Mutating a minibinder against an MPT63-like domain-containing protein

The target is an MPT63-like domain-containing protein from the Mycobacterium ulcerans group.

Target sequence: MEFVATTMKTAVGAAAIAAASVFGAASASAAPPTIQGFGTSERLVDGPMVTSYTVGNLQLSDVTIPGYLPQGQLYSADVTARSVTGTITPLVSSFNARAANGDTYGVVNEVPAPGGLNPAPILQGNSQSGVLYFDVTGPPPNGVVYNDGVQDVLIWTSNV

Starting binder: SAEQEKARLIRIRFRRAKKEILDLAKQGKFDEARRVYEAGQRDPEFPENAKYQLARVRRYFEQ

Predicted structure:
Amino acid sequence: MEFVATTMKTAVGAAAIAAASVFGAASASAAPPTIQGFGTSERLVDGPMVTSYTVGNLQLSDVTIPGYLPQGQLYSADVTARSVTGTITPLVSSFNARAANGDTYGVVNEVPAPGGLNPAPILQGNSQSGVLYFDVTGPPPNGVVYNDGVQDVLIWTSNV
Amino acid sequence: SAEQEKARLIRIRFRRAKKEILDLAKQGKFDEARRVYEAGQRDPEFPENAKYQLARVRRYFEQ
Repeated sequence: MEFVATTMKTAVGAAAIAAASVFGAASASAAPPTIQGFGTSERLVDGPMVTSYTVGNLQLSDVTIPGYLPQGQLYSADVTARSVTGTITPLVSSFNARAANGDTYGVVNEVPAPGGLNPAPILQGNSQSGVLYFDVTGPPPNGVVYNDGVQDVLIWTSNV
Repeated sequence: SAEQEKARLIRIRFRRAKKEILDLAKQGKFDEARRVYEAGQRDPEFPENAKYQLARVRRYFEQ
């Protein structure tokens, strides 16, 4: 069954105010994602916690990931996660590579990847850097997206 | 290290919990989705920022 998001016509601010704490966020317009070029920082806000992510260098990878057999071609991207506010865990499983036609390719998360981002919590003011890998089974990606399971939140793209 | 592996496994458990909630909601199993969501919110190993992220999926089972 496809998860059809019913587009609500009440995208105006009054509906968003009335429904913010109830399921009404789905009936109000979704906040647009942040869209910037590769190499820029973008902020993820999770309540009182703020993470700054910088993503770049999306490219084909010939790396072998021990314990993982790609279905397509591996791509890699560099990521830096910095805690702006709070102690944050970098939840990198939410990153996807995205092609111009809208196809998305999930991050390889089943096994530890070479040079992968340290998954441990990051104390406020600290940062960690690492590599994300994507198993690309379709057209080449031109962007990396942080999708929270509901909507795109952050987008890095070569089309800026 | 053992600490890094534990953190990685927690990240995997969180991803799976979120996926399960969304999959159950897609099947119309809203009570089951709610129960998985509530278990995640009570999980002491889930980091606080993950719990805020989990709250964003409530709209798919709170009809």

All structures and binding effects here are computed estimates, which would need to be confirmed by experiment.

Design 1. With the starting binder as the baseline, what does A25S/E48D/N49D do? The binder's Ala25 has no lasting target contact. In its helix 3, Glu48 rests on target Met49, while Asn49 lies against target Asp46, Met49 and Ile88 and hydrogen-bonds to the Thr89 backbone.

Prediction: The effect is strongly negative, and the complex cannot be modelled reliably. A new carboxylate beside target Asp46 may be repelled, but the three mutations cannot be judged separately.

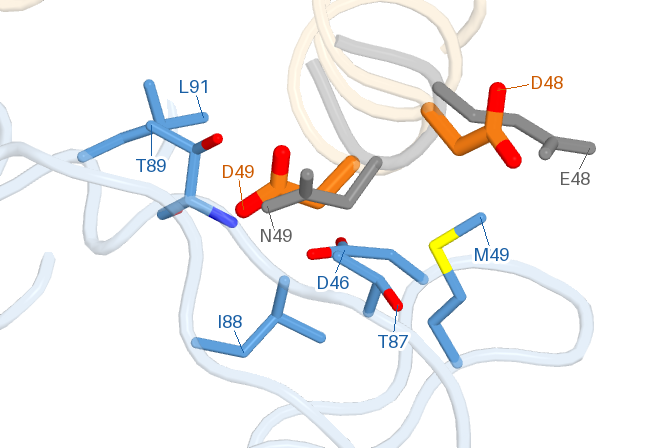
N49D and E48D overlaid on the baseline complex, with old side chains gray, new ones orange, and target residues, including Asp46, Met49 and Thr89, blue. Only one of the repeated predictions is pictured each time, with dashes for its possible hydrogen bonds; some don't hold up in repeat predictions, and the text doesn't count them.

Design 2. Leu22, in binder helix 1, sits against target Gly149. How does L22I fare?

Prediction: The effect is large and positive, so L22I joins the baseline. Ile22 still meets Gly149, and binder Tyr60 gains a hydrogen bond to that glycine's backbone. Branching closer to the main chain may help the binder settle against this target loop.

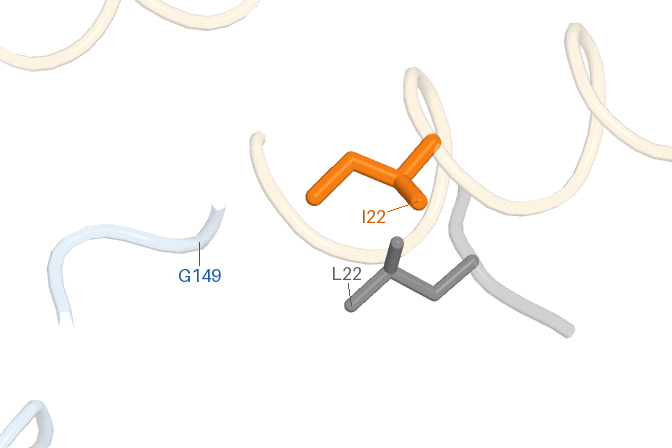
L22I beside target Gly149.

Design 3. In the new baseline, Arg59 of binder helix 3 leans on target Val150. What follows from R59V?

Prediction: A strongly negative effect follows, with no dependable placement of the binder. Valine is a poor helix former, which might matter in this particular sequence, but the contacts do not explain so large a loss.

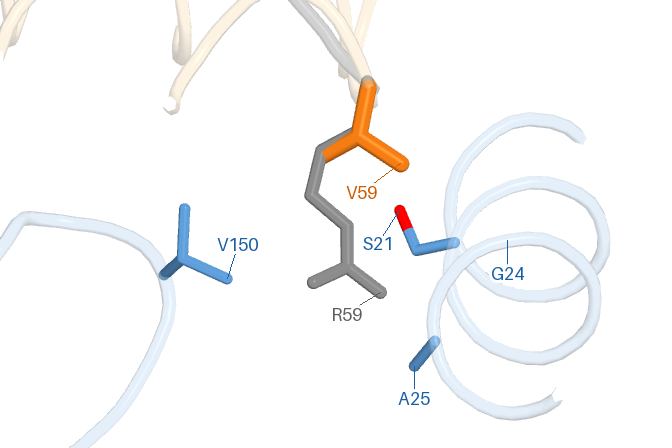
R59V superimposed on the baseline complex, near target Ala25 and Val150.

Design 4. Binder Tyr52, in helix 3, spreads across target Asp46, Gly47, Pro48 and Met49. What is the effect of Y52N?

Prediction: It is strongly negative, and no convincing bound arrangement emerges. A short, polar amide probably cannot replace the broad face that an aromatic ring presents to this glycine-proline turn.

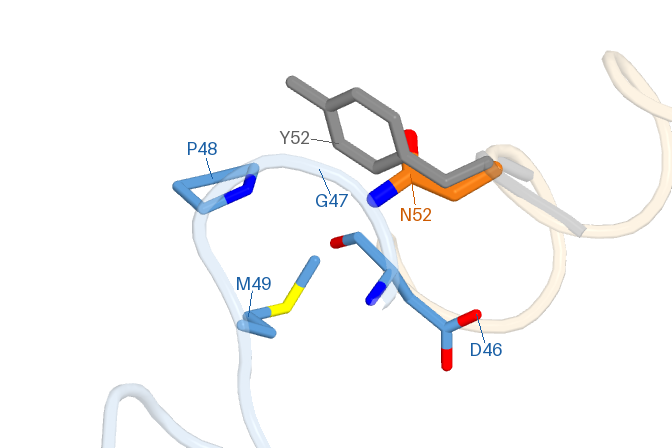
Y52N overlaid on the baseline complex, with target Asp46 through Met49.

Design 5. Binder Glu48 touches target Met49, Tyr52 covers the target's Asp46 to Met49 stretch, and Arg59 meets target Val150. What happens with E48I/Y52R/R59V?

Prediction: The combination has a strongly negative effect and leaves the binder's position uncertain. R59V was already costly alone on this baseline, and losing the ring at 52 may add to the harm. The share due to E48I is unknown.

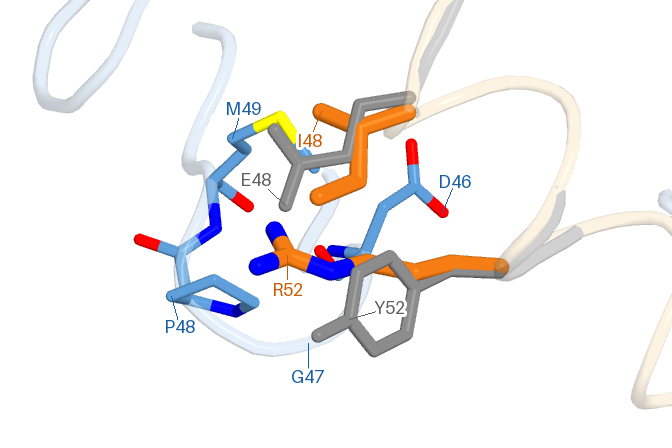
Y52R and E48I laid onto the baseline complex, beside target Asp46 through Met49.

Design 6. Lys18 of binder helix 1 hydrogen-bonds to target Ser94 and the Asp148 backbone. How does K18H compare?

Prediction: The effect is negative by a wide margin. His18 keeps only the backbone bond, and the binder shifts. Its Arg15 takes over Ser94, while its Arg11, Ile12 and Arg59 slip off target Val92, Asn109 and Val150, respectively. Histidine seems to lack the reach to bridge lysine's partners.

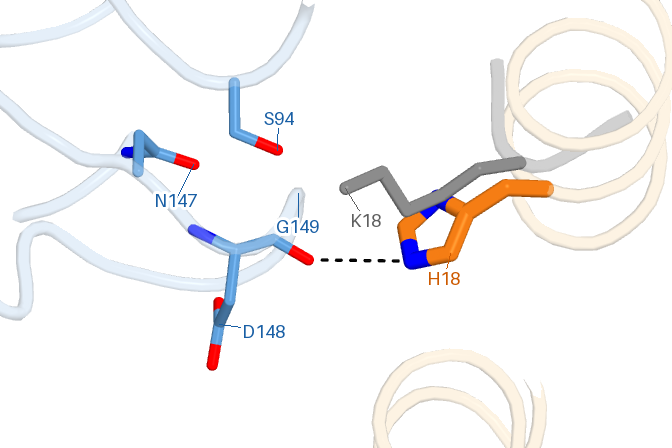
K18H with target Ser94 and Asp148.

Design 7. Near the end of helix 3, binder Tyr60 rests on target Val150 and hydrogen-bonds to the Gly149 backbone. What does Y60Q do?

Prediction: Its effect is negative. Gln60 stays against Val150 but loses the hydrogen bond, and other contacts lapse, including that of binder Arg59 with Val150. The rigid ring probably both covers the valine and holds its hydroxyl in place, which a flexible amide would struggle to imitate.

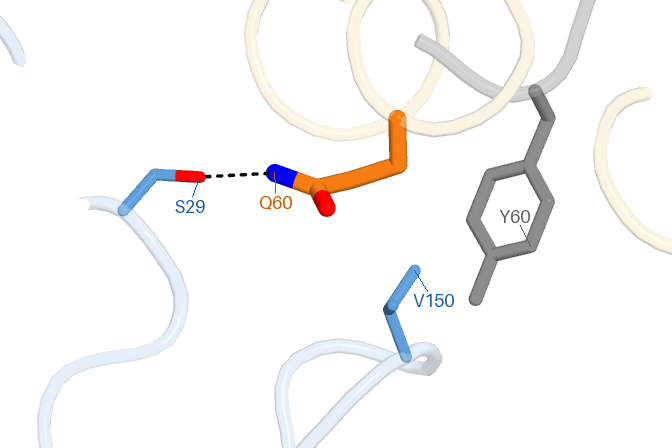
Y60Q near target Ser29 and Val150, with the baseline binder laid onto the new complex.

Design 8. Ile12 of binder helix 1 lies against target Asn109. What comes of I12R?

Prediction: The effect is positive, and I12R is carried forward. Arg12 itself has no consistent target partner. Binder Arg11 leaves target Val92 for Pro119 and a hydrogen bond to the Pro90 backbone, while binder Arg8 loses target Glu110 and Val111. A charged side chain may suit this polar edge better than a hydrophobic one, although the benefit looks indirect.

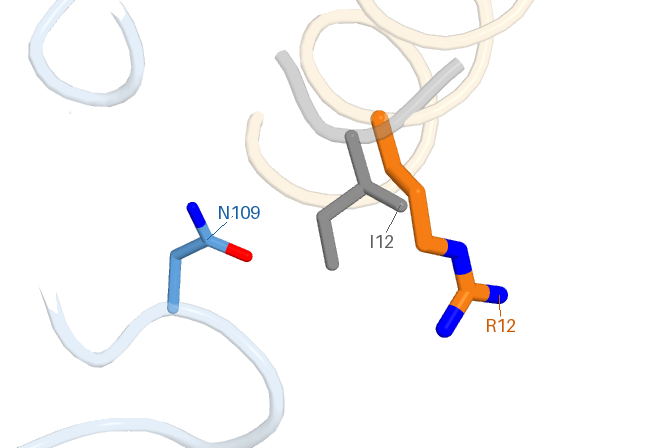
I12R beside target Asn109.

Design 9. Binder Arg59 still leans on target Val150. How does R59L fare?

Prediction: This mutation has a negative effect. Leu59 only grazes Val150, binder Gln53 changes its packing partners, and binder Arg56 loses its salt bridge to target Asp46. The cost may lie in these disturbances along helix 3 more than at position 59 itself.

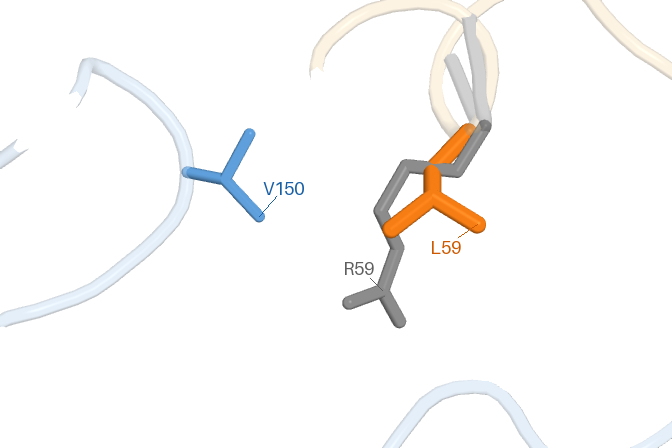
R59L beside target Val150.

Design 10. Phe14 of binder helix 1 makes a hydrophobic contact with target Leu91. What is expected of F14I?

Prediction: A large negative effect is expected, and the binder finds no reliable seat. Isoleucine is also hydrophobic, so the reach and flat shape of the ring are probably what suit Leu91.

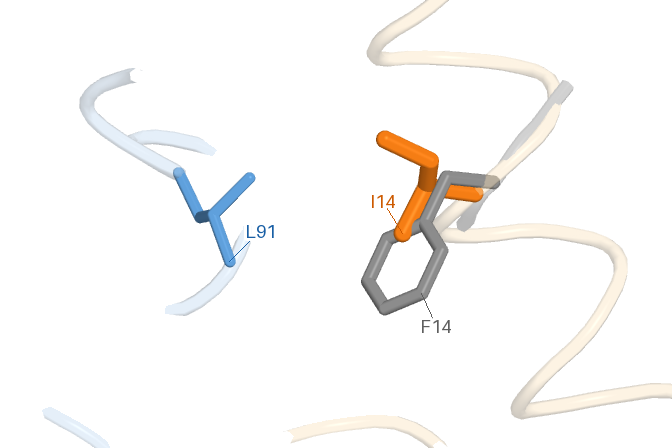
F14I superimposed on the baseline complex, next to target Leu91.

Design 11. Binder Arg11, in helix 1, touches target Thr89 and Pro119 and hydrogen-bonds to the Pro90 backbone. What does R11N change?

Prediction: The effect is positive, and R11N enters the baseline. Asn11 hydrogen-bonds to the backbones of target Pro90 and Val92 and nestles against Leu91. Binder Glu3 and Ala7 now reach target Ala120, and binder Arg8 bonds to the target's Asn109 backbone. A compact side chain may let helix 1 fit these loops more closely.

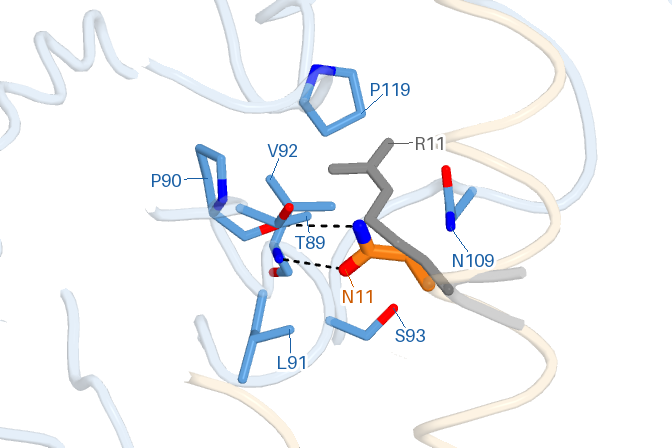
R11N among target Pro90, Leu91, Val92 and Pro119.

Design 12. In binder helix 1, Glu5 brushes target Pro112 and Arg15 rests on target Ser93. In helix 3, Arg56 forms salt bridges with target Asp46 and Asp148 and hydrogen-bonds to the Val45 backbone. What results from E5I/R15L/R56H?

Prediction: Together they have a strongly negative effect. Ile5 has no regular contact, Leu15 keeps Ser93, and His56 merely skims target Asp148 and Val150. Histidine is shorter than arginine and mostly neutral, so the lost salt bridges are the likeliest cause, though R56H is not tested alone.

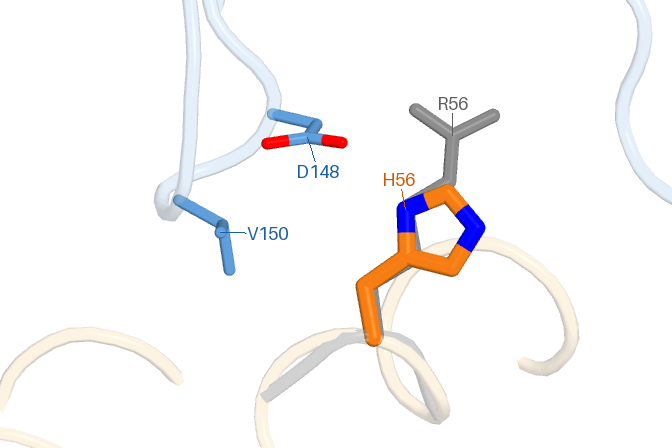
R56H near target Asp148 and Val150, with the baseline binder laid onto the new complex.

Design 13. Binder Ala7, in helix 1, sits on target Pro119 and Ala120. Lys18 bonds to target Ser94 and the Asp148 backbone, and Tyr52 covers target Asp46 to Pro48. How does A7L/K18A/Y52F compare?

Prediction: The effect is strongly negative. Leu7 and Phe52 retain their predecessors' partners, but Ala18 no longer engages the target, and binder Asn11 trades its bond to target Val92 for bonding to Ser93. Losing lysine's long polar reach would agree with K18H, but the other mutations may contribute.

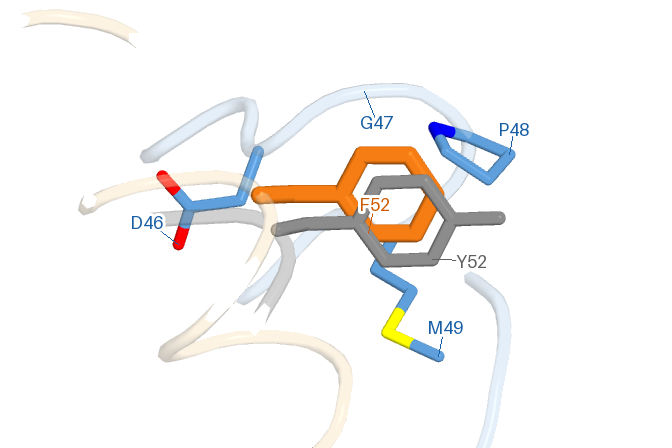
Y52F against target Asp46 through Met49.

Design 14. Binder Asn49 is tucked against target Met49, Ile88 and Thr89, hydrogen-bonding to the threonine's backbone. What happens with N49K?

Prediction: A large negative effect results, without a trustworthy model of the complex. Although target Asp46 is nearby, this partly hydrophobic niche may not accommodate a long, charged side chain.

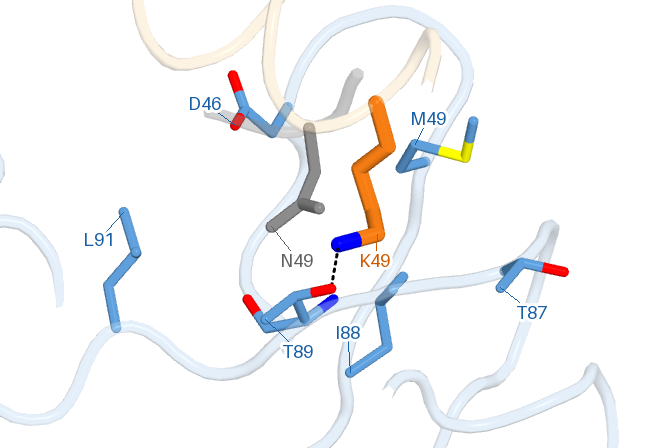
N49K with target Asp46, Met49, Ile88 and Thr89.

Design 15. Gln4, near the start of binder helix 1, touches target Asn118. What does Q4A do?

Prediction: The effect is essentially neutral, so the baseline keeps Gln4. Ala4 lightly brushes target Asn118, Pro119 and Ala120. Binder Arg8 loses its bonds to the target backbone, while Arg12 gains one to target Asn109. Such exchanges may offset one another, and the glutamine appears dispensable.

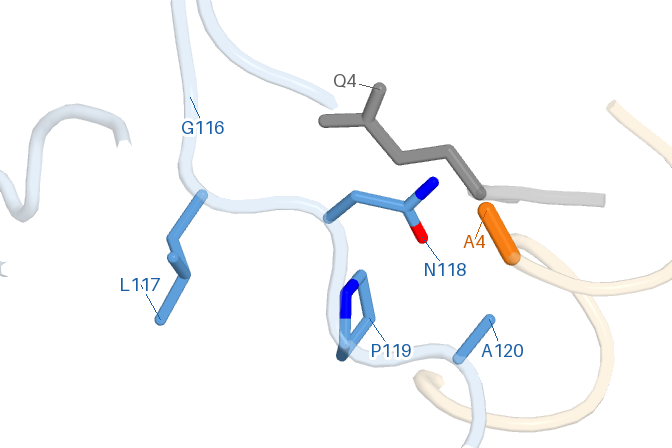
Q4A beside the target loop from Gly116 to Ala120.

Design 16. Binder Arg59 remains in contact with target Val150. What is the effect of R59A?

Prediction: It is about neutral, and the baseline is unchanged. Ala59 loses touch with the target, while binder Tyr60 gains packing against target Gly149. The arginine's contact thus seems unnecessary, and the earlier losses with valine and leucine may reflect how those branched side chains fitted their particular baselines.

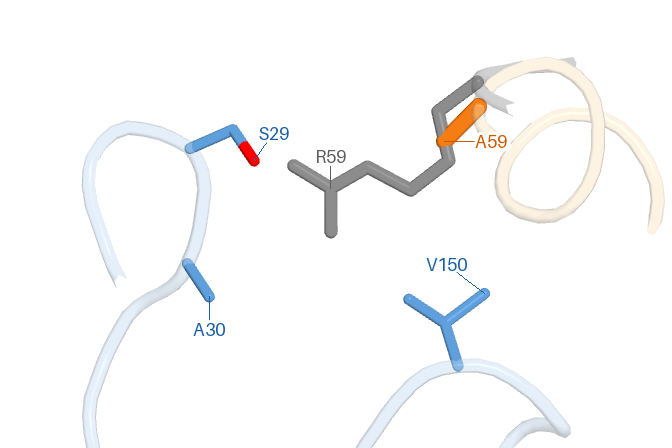
R59A with target Ser29, Ala30 and Val150.

Design 17. Binder Asn49 holds the target's Thr89 backbone and lies against its Met49 and Ile88. How does N49H fare?

Prediction: The effect is strongly negative. His49 keeps those interactions and adds a hydrogen bond to target Asp46, while binder Arg8 and Lys18 lose their bonds to the backbones of target Glu110 and Asp148. The rigid ring may fit awkwardly, but the contacts alone do not account for the outcome.

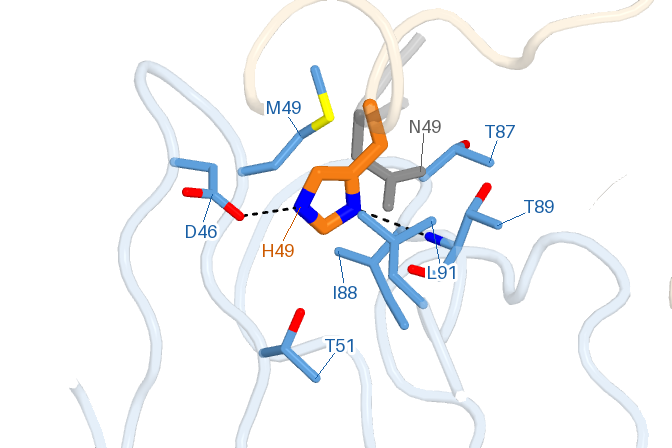
N49H among target Asp46, Met49, Ile88 and Thr89.

Design 18. Binder Arg15 rests on target Ser93, Asn49 on target Met49, Ile88 and Thr89, and Arg59 on target Val150. What comes of R15A/N49Q/R59V?

Prediction: The effect is positive, and all three mutations pass into the baseline. Ala15 scarcely reaches Ser93, and Val59 sits against Val150. Gln49 keeps the Thr89 backbone bond and adds hydrogen bonds to target Asp46 and Thr51. Its longer, flexible, neutral amide plausibly suits the niche, but no single mutation can be credited. The contacts lost elsewhere match those lost with N49H, so they do not explain the opposite outcomes. R59V, harmful earlier, is tolerated in this setting.

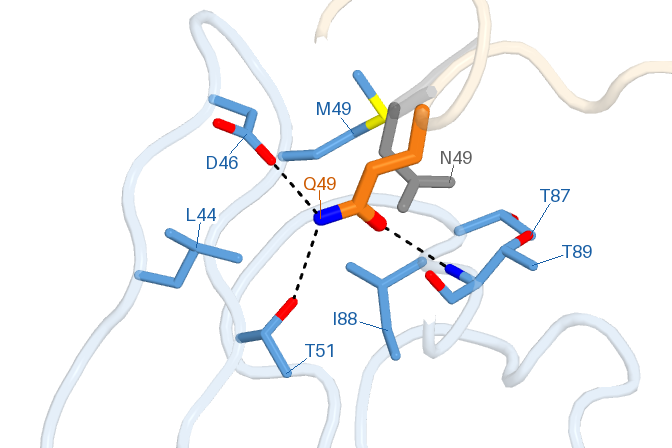
N49Q among target Asp46, Met49, Thr51 and Thr89.

Design 19. Binder Asn11 now touches target Pro119 and hydrogen-bonds to the Pro90 and Val92 backbones. What does N11V do?

Prediction: The effect is roughly neutral, and Asn11 stays. Val11 gives up those bonds and lies against target Leu91, while binder Lys18 regains its bond to the target's Asp148 backbone. Compact size may therefore matter more at position 11 than hydrogen bonding does.

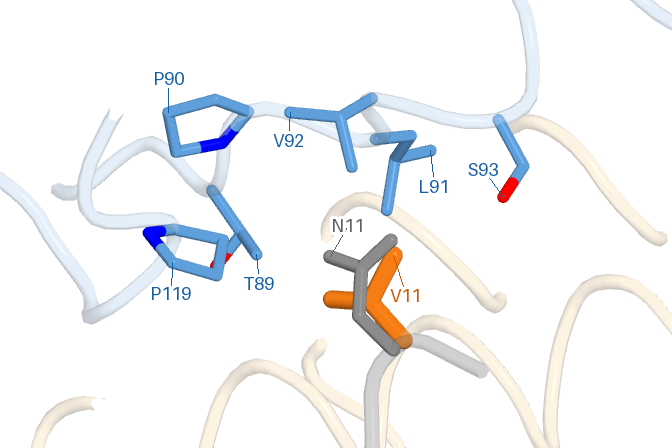
N11V among target Pro90, Leu91, Val92 and Pro119.

The best overall is design 18, which carries R11N/I12R/R15A/L22I/N49Q/R59V. Relative to the start, the predicted effect is strongly positive, and the interface is modelled with confidence.

Final binder: SAEQEKARLINRRFARAKKEIIDLAKQGKFDEARRVYEAGQRDPEFPEQAKYQLARVRVYFEQ

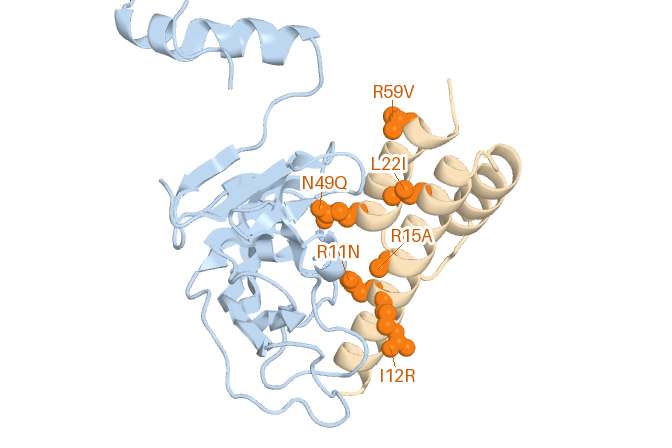
The final complex, with the target pale blue, the binder pale orange, and side chains that differ from the start as orange spheres.

The predictions favor a binder that engages this target with two helices. On binder helix 1, they favor a compact asparagine or valine at 11 beside target Pro90 to Val92, phenylalanine at 14 against target Leu91, lysine at 18 reaching target Ser94, and isoleucine at 22 against target Gly149. Arginine is preferred to isoleucine at 12, and in the final model it meets target Asn109 and the Glu110 backbone.

On binder helix 3, they favor a neutral amide at 49 bonded to the target's Thr89 backbone, with glutamine in the best design. They also favor an aromatic ring at 52 over the target's Gly47 and Pro48 turn, and tyrosine at 60 against target Gly149 and Val150. Arginine at 56 appears to complement the acidic surface around target Asp148, though that evidence comes from combined mutations.

Binder positions 4 and 59 accept alanine with little predicted change, while branched side chains at 59 depend on context. The predictions weigh against replacing the rings at 14, 52 or 60 with nonaromatic side chains, shortening Lys18, placing lysine, histidine or possibly aspartate at 49, and, more tentatively, removing the charge at 56.